# Changing an antibody against a Mapvirus VRR-NUC domain-containing protein

The target, a VRR-NUC domain-containing protein from Mapvirus: MQPEARIGQKIRKYLEDDLGAFVFKVHGGPQMMAGLPDLIACYRGTFWGIEVKQPGQRPTPRQEWVHSMIKRAGGSVIVATCVEDVSSVIYDPV

The starting Fv, with heavy (HC) and light (LC) chains each numbered sequentially: VH: QVQLVQSGAEVKKPGSSVKVSCKASGGTFEVHWYSWVRQAPGQGLEYLGEVNLLYRKANYNKKFKGRVTITADKSTSTAYMELSSLRSEDTAVYYCARGWIDPENLGYRIAYWGQGTMVTVSS VL: DVVMTQSPLSLPVTLGQPASISCRSSQSLIDSDGQIYLNWFQQRPGQSPRRLIYKASNRASGVPDRFSGSGSGTDFTLKISRVEAEDVGVYYCMQSFLVPNTFGQGTKLEIK

The two are predicted to dock like this:
């Protein structure tokens, strides 16, 4: 299993098991939009894109462009190298 | 034409902090990076960190972990870099730089540079 | 951190002659989409750095065509076909593939 895939699995488990979010894993393909986040989640009515990276890596420019479109449409995007990168942002006090 | 204007030179004591501003004017871009790079006298270039307004997340050079804070304000087109616990080896010219992403010319991380801000740390 | 090694560090050149600067990275700078994260900057005496080349071989706007970049993977070259007096300064390569961005040591170009 690739290192990013292990990180992604931990993040997916957190989102599903701890928060009860609906999570969809994006798999690439010729009919898929390039630059989509690795995970798409719906949590409390909000669209979340989760871009999984190894530490020190950045989203590609194509990914950054897609992330900007998600944010303009009212969604949220997290670039995550660990579960804490997600849990610290998707925090649920209200 | 993008222009980056930085705040003026500063003289600081060891142990204090400095906050340098960088105001951008001109140009309209969908995605913006603000980067900070320093150059000690007679030395090369050293990256401090960056912020991308899209994510509000800063990336830092771990060499400076805990001492550097980088922020940006989209409404004023101004980026800030604060370096705390100053030491004499922090004496340098501090540059801000700005990049962007567009769908046809992907990969612009650092495209425009400010004029530099001299920060002198002396006992 | 990715180590960037430039050679030579000092480059005296006769006006009108070509110049070549080498930059080597400690790992590949190509991402999964085939993009190359190698940049060249010029710093004239007393000035801020200026962008010359991005993505290893693309000239920035306003950069004369006597400047060219090449290379892939870990080995990169900046060439000046005919050196002019205004080309005096220090030249830096930089990788932007991994955080932190890292620069080569710089190559000081001087006129003999």
């Amino acid at each position: 299993m690739q290192p990013e895939a292990r990180i992604g699995q931990k993040i997916r488990k957190y989102l599903e098991d701890d928060l009860g979010a609906f999570v969809f894993k994006v798999h690439g393909g010729p009919q898929m939009m390039a630059g989509l986040p690795d995970l798409i989640a719906c949590y409390r009515g909000t669209f979340w894109g989760i871009e999984v990276k190894q530490p020190g890596q950045r989203p590609t420019p194509r990914q950054e462009w897609v992330h900007s479109m998600i944010k303009r449409a009212g969604g949220s995007v997290i670039v995550a190298t660990c579960v804490e990168d997600v849990s610290s942002v998707i925090y649920d006090p209200v | 034409q993008v222009q980056l204007v930085q705040s003026g030179a500063e003289v600081k004591k060891p142990g204090s902090s400095v906050k340098v501003s960088c105001k951008a004017s001109g140009g309209t871009f969908e995605v913006h990076w603000y980067s900070w790079v320093r150059q000690a006298p007679g030395q090369g270039l050293e990256y401090l960190g960056e912020v991308n307004l899209l994510y509000r997340k800063a990336n830092y050079n771990k060499k400076f972990k805990g001492r550097v804070t980088i922020t940006a304000d989209k409404s004023t087109s101004t980026a800030y870099m604060e370096l705390s616990s100053l030491r004499s080896e922090d004496t340098a010219v501090y540059y801000c730089a700005r990049g962007w992403i567009d769908p046809e010319n992907l990969g612009y991380r650092i495209a425009y540079w400010g004029q530099g801000t001299m920060v002198t740390v002396s006992s | 951190d990715v180590v960037m090694t430039q050679s030579p560090l000092s480059l005296p050149v006769t006006l009108g002659q070509p110049a070549s600067i080498s930059c080597r990275s400690s790992q590949s700078l190509i991402d999964s989409d085939g993009q190359i994260y190698l940049n060249w900057f010029q710093q004239r005496p007393g000035q801020s750095p200026r962008r010359l080349i991005y993505k290893a071989s693309n000239r920035a706007s306003g950069v004369p065509d006597r400047f060219s970049g090449s290379g892939s993977g870990t080995d990169f070259t900046l060439k000046i076909s005919r050196v002019e007096a205004e080309d005096v300064g220090v030249y830096y390569c930089m990788q932007s593939f991994l955080v932190p961005n890292t620069f080569g040591q710089g190559t000081k170009l001087e006129i003999k």

All structures and changes in binding described here are predicted, not measured.

## Trial 1

HC T28D, in CDR-H1, is predicted to be very helpful and gives the current lead. Neither side chain steadily touches the target, so direct contacts do not explain this. Elsewhere, HC Glu30 loses its salt bridge to target Arg72, while HC Lys57 gains one to target Asp85 and HC Arg56 reaches target Val89.

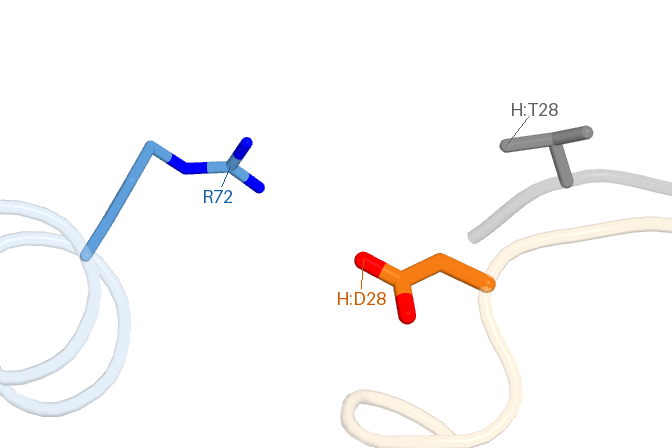
HC T28D near target Arg72, with the old side chain overlaid in gray, the new in orange and the target in blue. In every panel, a dashed line is a polar contact in that particular model; the discussion ignores those that don't recur across predictions.

## Trial 2

Pairing HC N105G (CDR-H3) with LC F97L (CDR-L3) is predicted to be helpful, and both changes are kept. Glycine gives up most of asparagine's contact with target Pro61, while leucine, like phenylalanine, only grazes the target. Smaller residues may let the loops settle, but neither change can be credited alone.

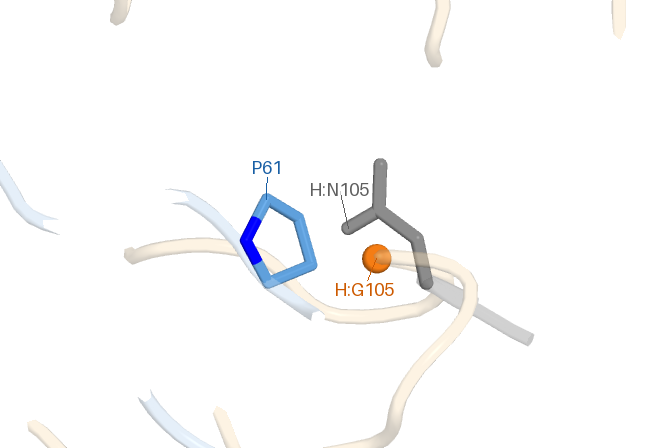
HC N105G beside target Pro61.

## Trial 3

HC L54F, in CDR-H2, is predicted to be harmless, and the current lead stands. Both hydrophobic side chains rest against target His67, Ser68 and Lys71, suggesting room for a ring.

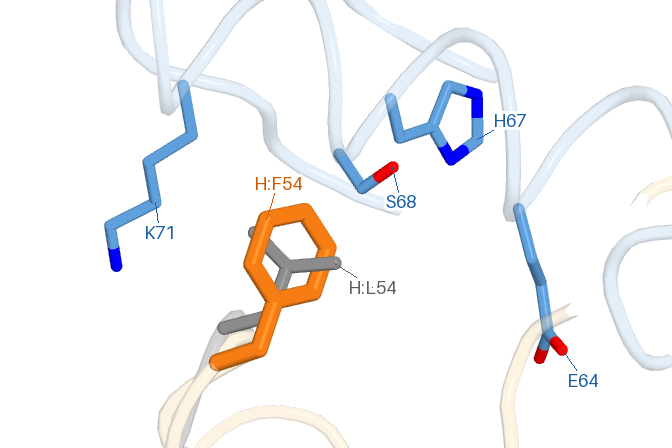
HC L54F with target His67, Ser68 and Lys71.

## Trial 4

Together, HC E30D (CDR-H1), HC R109N (CDR-H3) and LC Y37L (CDR-L1) are predicted to be harmful and are dropped. Short, neutral asparagine loses arginine's salt bridge to target Glu64 and its packing against target Arg58, a plausible cause. HC Asp30 only brushes the target, and LC Leu37 preserves contact with target Pro61.

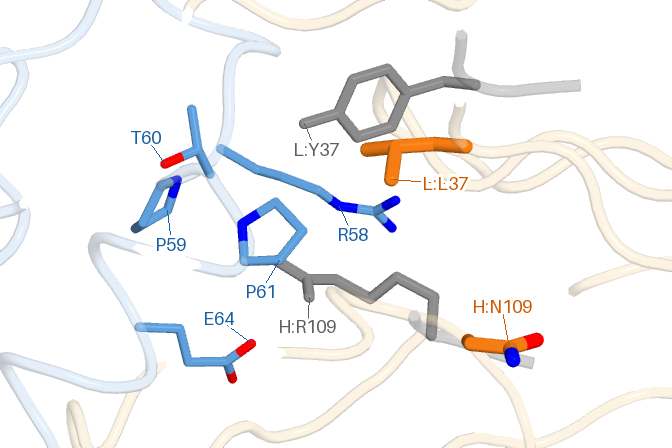
HC R109N and LC Y37L around target Arg58, Pro61 and Glu64.

## Trial 5

The CDR-H3 combination HC I101V, Y108T and R109Y is predicted to be harmful. Threonine loses tyrosine's contacts with target Arg58, Pro59 and Pro61, though the new HC Tyr109 takes over the hydrogen bond to target Pro59's backbone. Target Glu64 loses both the arginine's salt bridge and the isoleucine's packing, which may outweigh that repair.

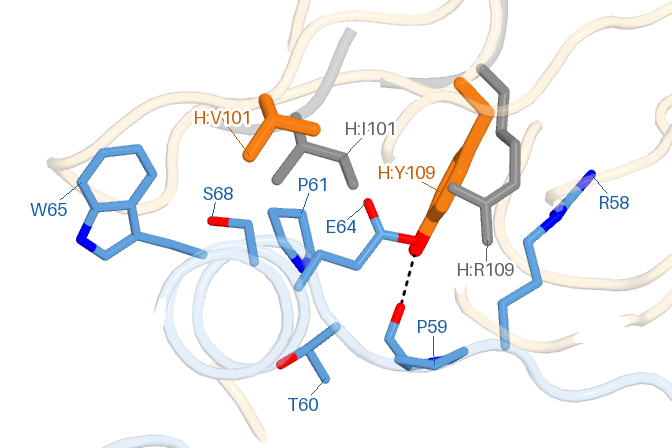
HC R109Y and I101V near target Arg58, Pro59, Glu64 and Trp65.

## Trial 6

HC L54T (CDR-H2), LC Y37W (CDR-L1) and LC V99T (CDR-L3) are jointly predicted to be very harmful. Tryptophan still meets target Pro61, but HC Thr54 loses target Ser68 and Lys71, and LC Thr99 loses target Arg58. Polar threonines probably suit the greasy stems of lysine and arginine less well.

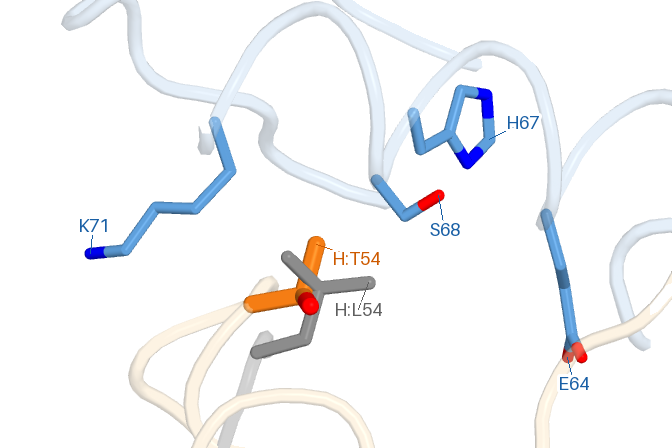
HC L54T facing target His67, Ser68 and Lys71.

## Trial 7

In CDR-H2, HC K57I is predicted to be harmful. It trades a salt bridge to target Asp85 for hydrophobic contact with target Val79. Neighbouring HC Arg56 also loses hydrogen bonds to the backbone of target Asp92 and Val94, so the cost may be spread along the loop.

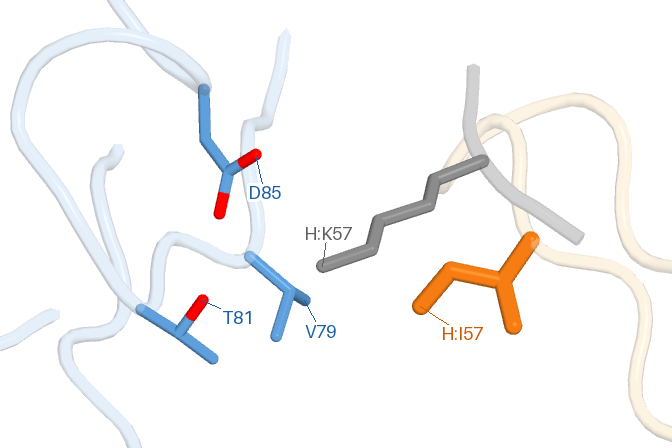
HC K57I with target Val79 and Asp85.

## Trial 8

Combining HC Y55Q (CDR-H2), HC P103Y (CDR-H3) and LC N101D (CDR-L3) is predicted to be very harmful. Aspartate turns a hydrogen bond with target Arg58 into a salt bridge, and glutamine keeps the hydrogen bond to target His67. However, HC Gln55 loses target Val77 and HC Tyr103 loses target Arg62. Polar gains apparently fail to repay lost packing or loop rigidity.

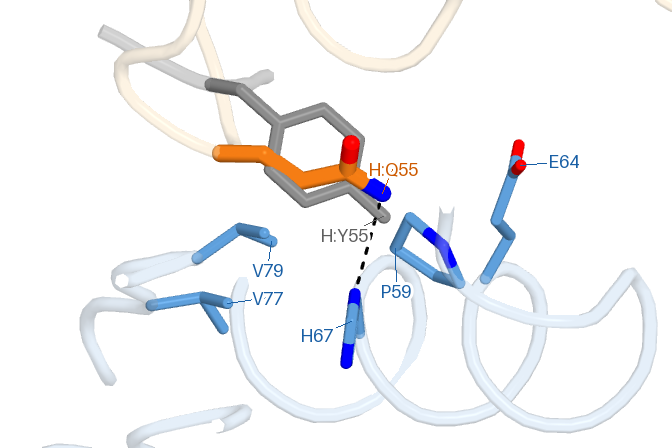
HC Y55Q among target His67, Val77 and Val79.

## Trial 9

LC D33E and Y37A (CDR-L1), with the reversion LC L97F (CDR-L3), are predicted to be harmful. Glutamate keeps aspartate's contact with target Thr60, and phenylalanine remains peripheral. Alanine cannot reach target Pro61 as tyrosine does, the clearest loss, though the other changes may contribute.

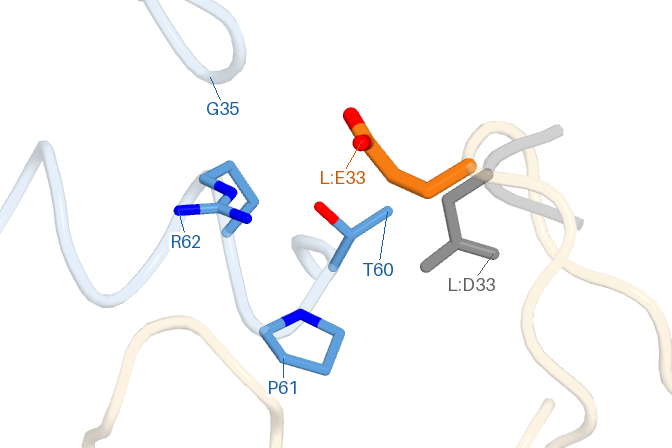
LC D33E near target Thr60, Pro61 and Arg62.

## Trial 10

The CDR-L1 change LC S32E is predicted to be harmless and is not adopted. Neither residue makes lasting contact with the target, so the added charge presumably faces solvent.

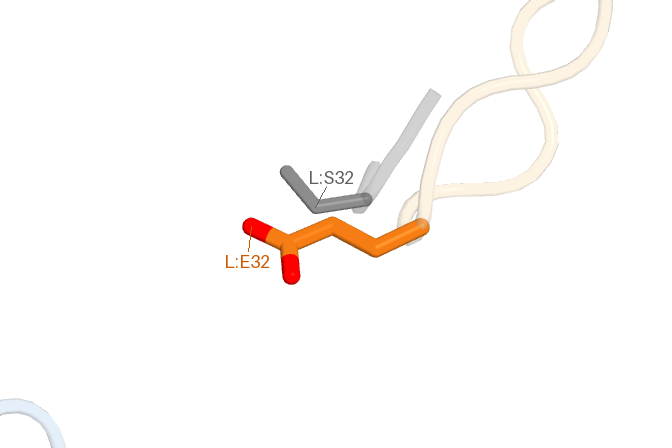
LC S32E, with no target residue near enough to draw.

## Trial 11

HC G105P, in CDR-H3, is predicted to be very harmful. Both residues only skim the target, but HC Ile101 now loses target Glu64 and HC Pro103 loses target Arg62. Proline restricts the backbone far more than glycine or the original asparagine, and may distort the loop.

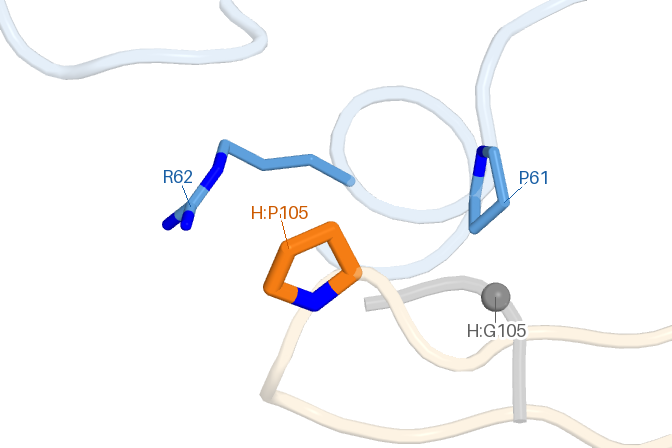
HC G105P, old overlaid on new, beside target Pro61 and Arg62.

## Trial 12

HC L54F (CDR-H2) with HC I101V and Y108T (CDR-H3) is predicted to be very harmful. Phenylalanine exchanges target Ser68 for Ser76 and Val77, while valine loses target Glu64. Threonine again forfeits tyrosine's hold on target Arg58, Pro59 and Pro61. Unlike in trial 5, no neighbouring tyrosine steps in, which may explain the larger penalty.

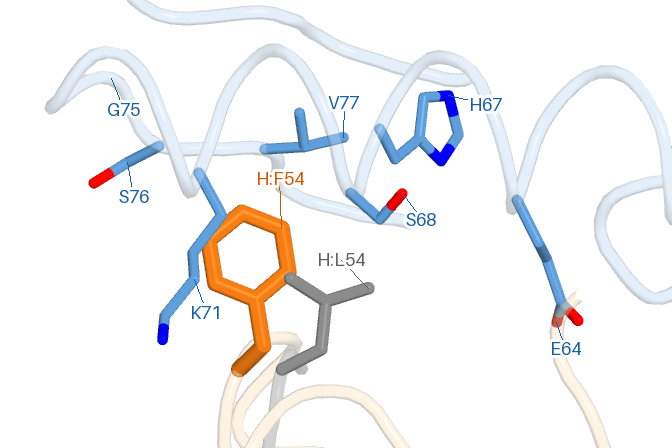
HC L54F against target His67, Lys71, Ser76 and Val77.

## Trial 13

Introducing HC D102G (CDR-H3) and LC S96G (CDR-L3) is predicted to be very harmful. Their own contacts explain little: the aspartate hardly meets the target, and LC Gly96 retains the backbone hydrogen bond to target Arg58. Flexible glycines may loosen the loops, since HC Pro103 and Tyr108 both lose some packing.

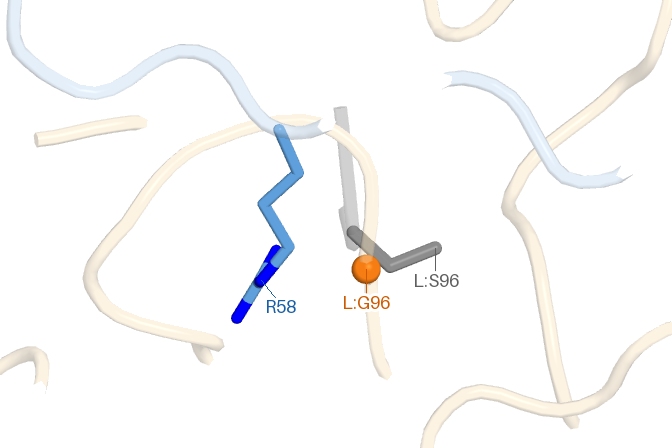
LC S96G beside target Arg58.

## Trial 14

Within CDR-H3, HC P103E is predicted to be very harmful. Glutamate still lies against target Trp65 and swaps packing against target Arg62 for a backbone hydrogen bond. Yet HC Tyr108 loses target Arg58 and Pro59, suggesting that proline here shapes the loop for its neighbours.

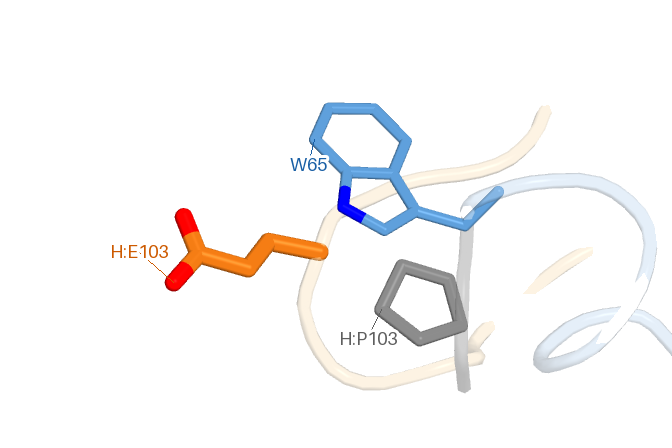
HC P103E, old overlaid on new, near target Trp65.

## Trial 15

HC L54F (CDR-H2) with HC I101V (CDR-H3) and LC Q35D (CDR-L1) is predicted to be helpful, and this design becomes the current lead. Phenylalanine again reaches target Ser76 and Val77, valine retains target Glu64 and Trp65, and aspartate newly grazes target Pro61. HC Arg56 gains a salt bridge to target Asp92 as HC Lys57 loses its own.

Trial 12 shares both HC changes, which casts suspicion on HC Y108T there, although LC Q35D also differs.

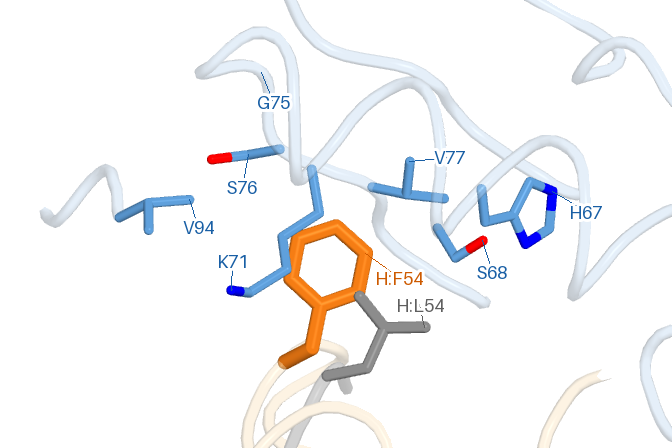
HC L54F against target His67, Lys71, Ser76 and Val77.

## Trial 16

As a set, HC D28N (CDR-H1), HC Y55L (CDR-H2) and LC S96T (CDR-L3) are predicted to be harmful. Leucine loses tyrosine's hydrogen bond to target His67 and its reach to target Val77 and Val79, a likely cost. Threonine keeps the backbone bond to target Arg58. HC position 28 still lacks steady contacts, but trial 1 suggests that removing its aspartate could matter.

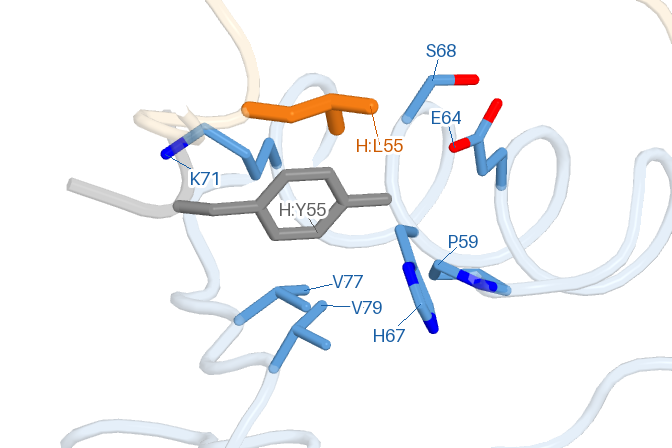
HC Y55L with target Glu64, His67, Val77 and Val79.

## Trial 17

The CDR-L3 pair LC L97K and V99S is predicted to be harmful. Serine retains valine's backbone hydrogen bond with target Gly56 but no longer presses against target Arg58. Lysine, like leucine, just brushes that arginine, and its positive charge may be unwelcome there.

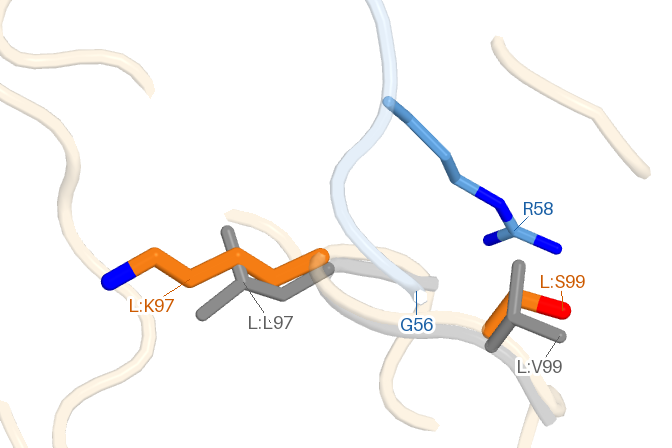
LC V99S and L97K near target Gly56 and Arg58.

## Trial 18

HC R56M, in CDR-H2, is predicted to be harmful. Arginine lies against target Val89 and engages target Asp92 through a salt bridge and a hydrogen bond to its backbone. Methionine keeps only a faint touch on target Val89, so a long side chain without charge or hydrogen-bond donors seems insufficient.

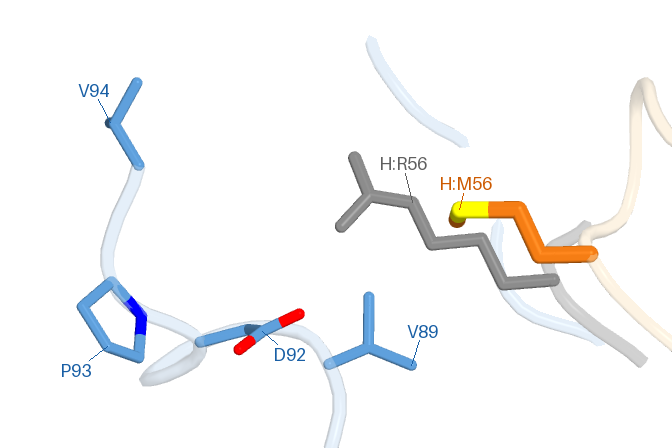
HC R56M beside target Val89 and Asp92.

## What this target wants

The best design comes from trial 15 and is predicted to bind far better than the start. It carries HC T28D, L54F, I101V and N105G, plus LC Q35D and F97L.

Its sequence: VH: QVQLVQSGAEVKKPGSSVKVSCKASGGDFEVHWYSWVRQAPGQGLEYLGEVNLFYRKANYNKKFKGRVTITADKSTSTAYMELSSLRSEDTAVYYCARGWVDPEGLGYRIAYWGQGTMVTVSS VL: DVVMTQSPLSLPVTLGQPASISCRSSQSLIDSDGDIYLNWFQQRPGQSPRRLIYKASNRASGVPDRFSGSGSGTDFTLKISRVEAEDVGVYYCMQSLLVPNTFGQGTKLEIK

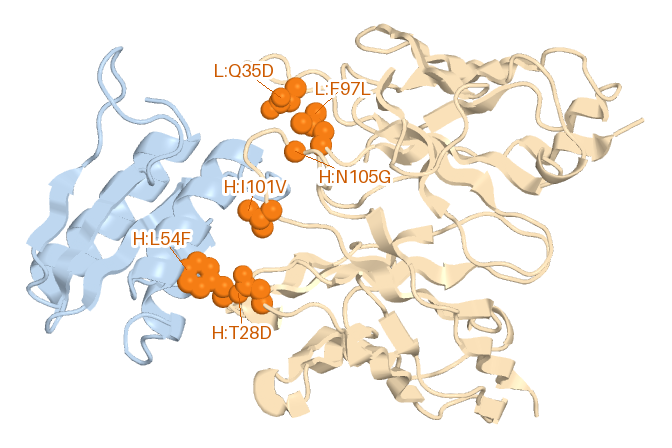
The final complex, with the target pale blue, the binder pale orange and changed side chains as orange spheres.

Along target Gly56 to Trp65, the predictions favor packing combined with matched polar partners. HC Glu50 pairs with target Arg58, and HC Arg109 with target Glu64. HC Tyr108 and LC Tyr37 cover target Pro61, LC Val99 rests on target Gly56 and Arg58, and HC Val101 and Pro103 meet target Trp65.

In CDR-H2, they favor leucine or phenylalanine at HC 54, tyrosine at HC 55 for target His67, Val77 and Val79, and positive charges at HC 56 and 57 near the target's acidic end. Aspartate at HC 28 is favored despite having no steady contact.

The predictions argue against shrinking the contacting tyrosines, neutralizing those positive residues or making the hydrophobic contacts polar, though much of this evidence comes from combined changes. Loop shape appears to matter too: they favor keeping proline at HC 103, excluding it from HC 105, and avoiding paired glycines at HC 102 and LC 96.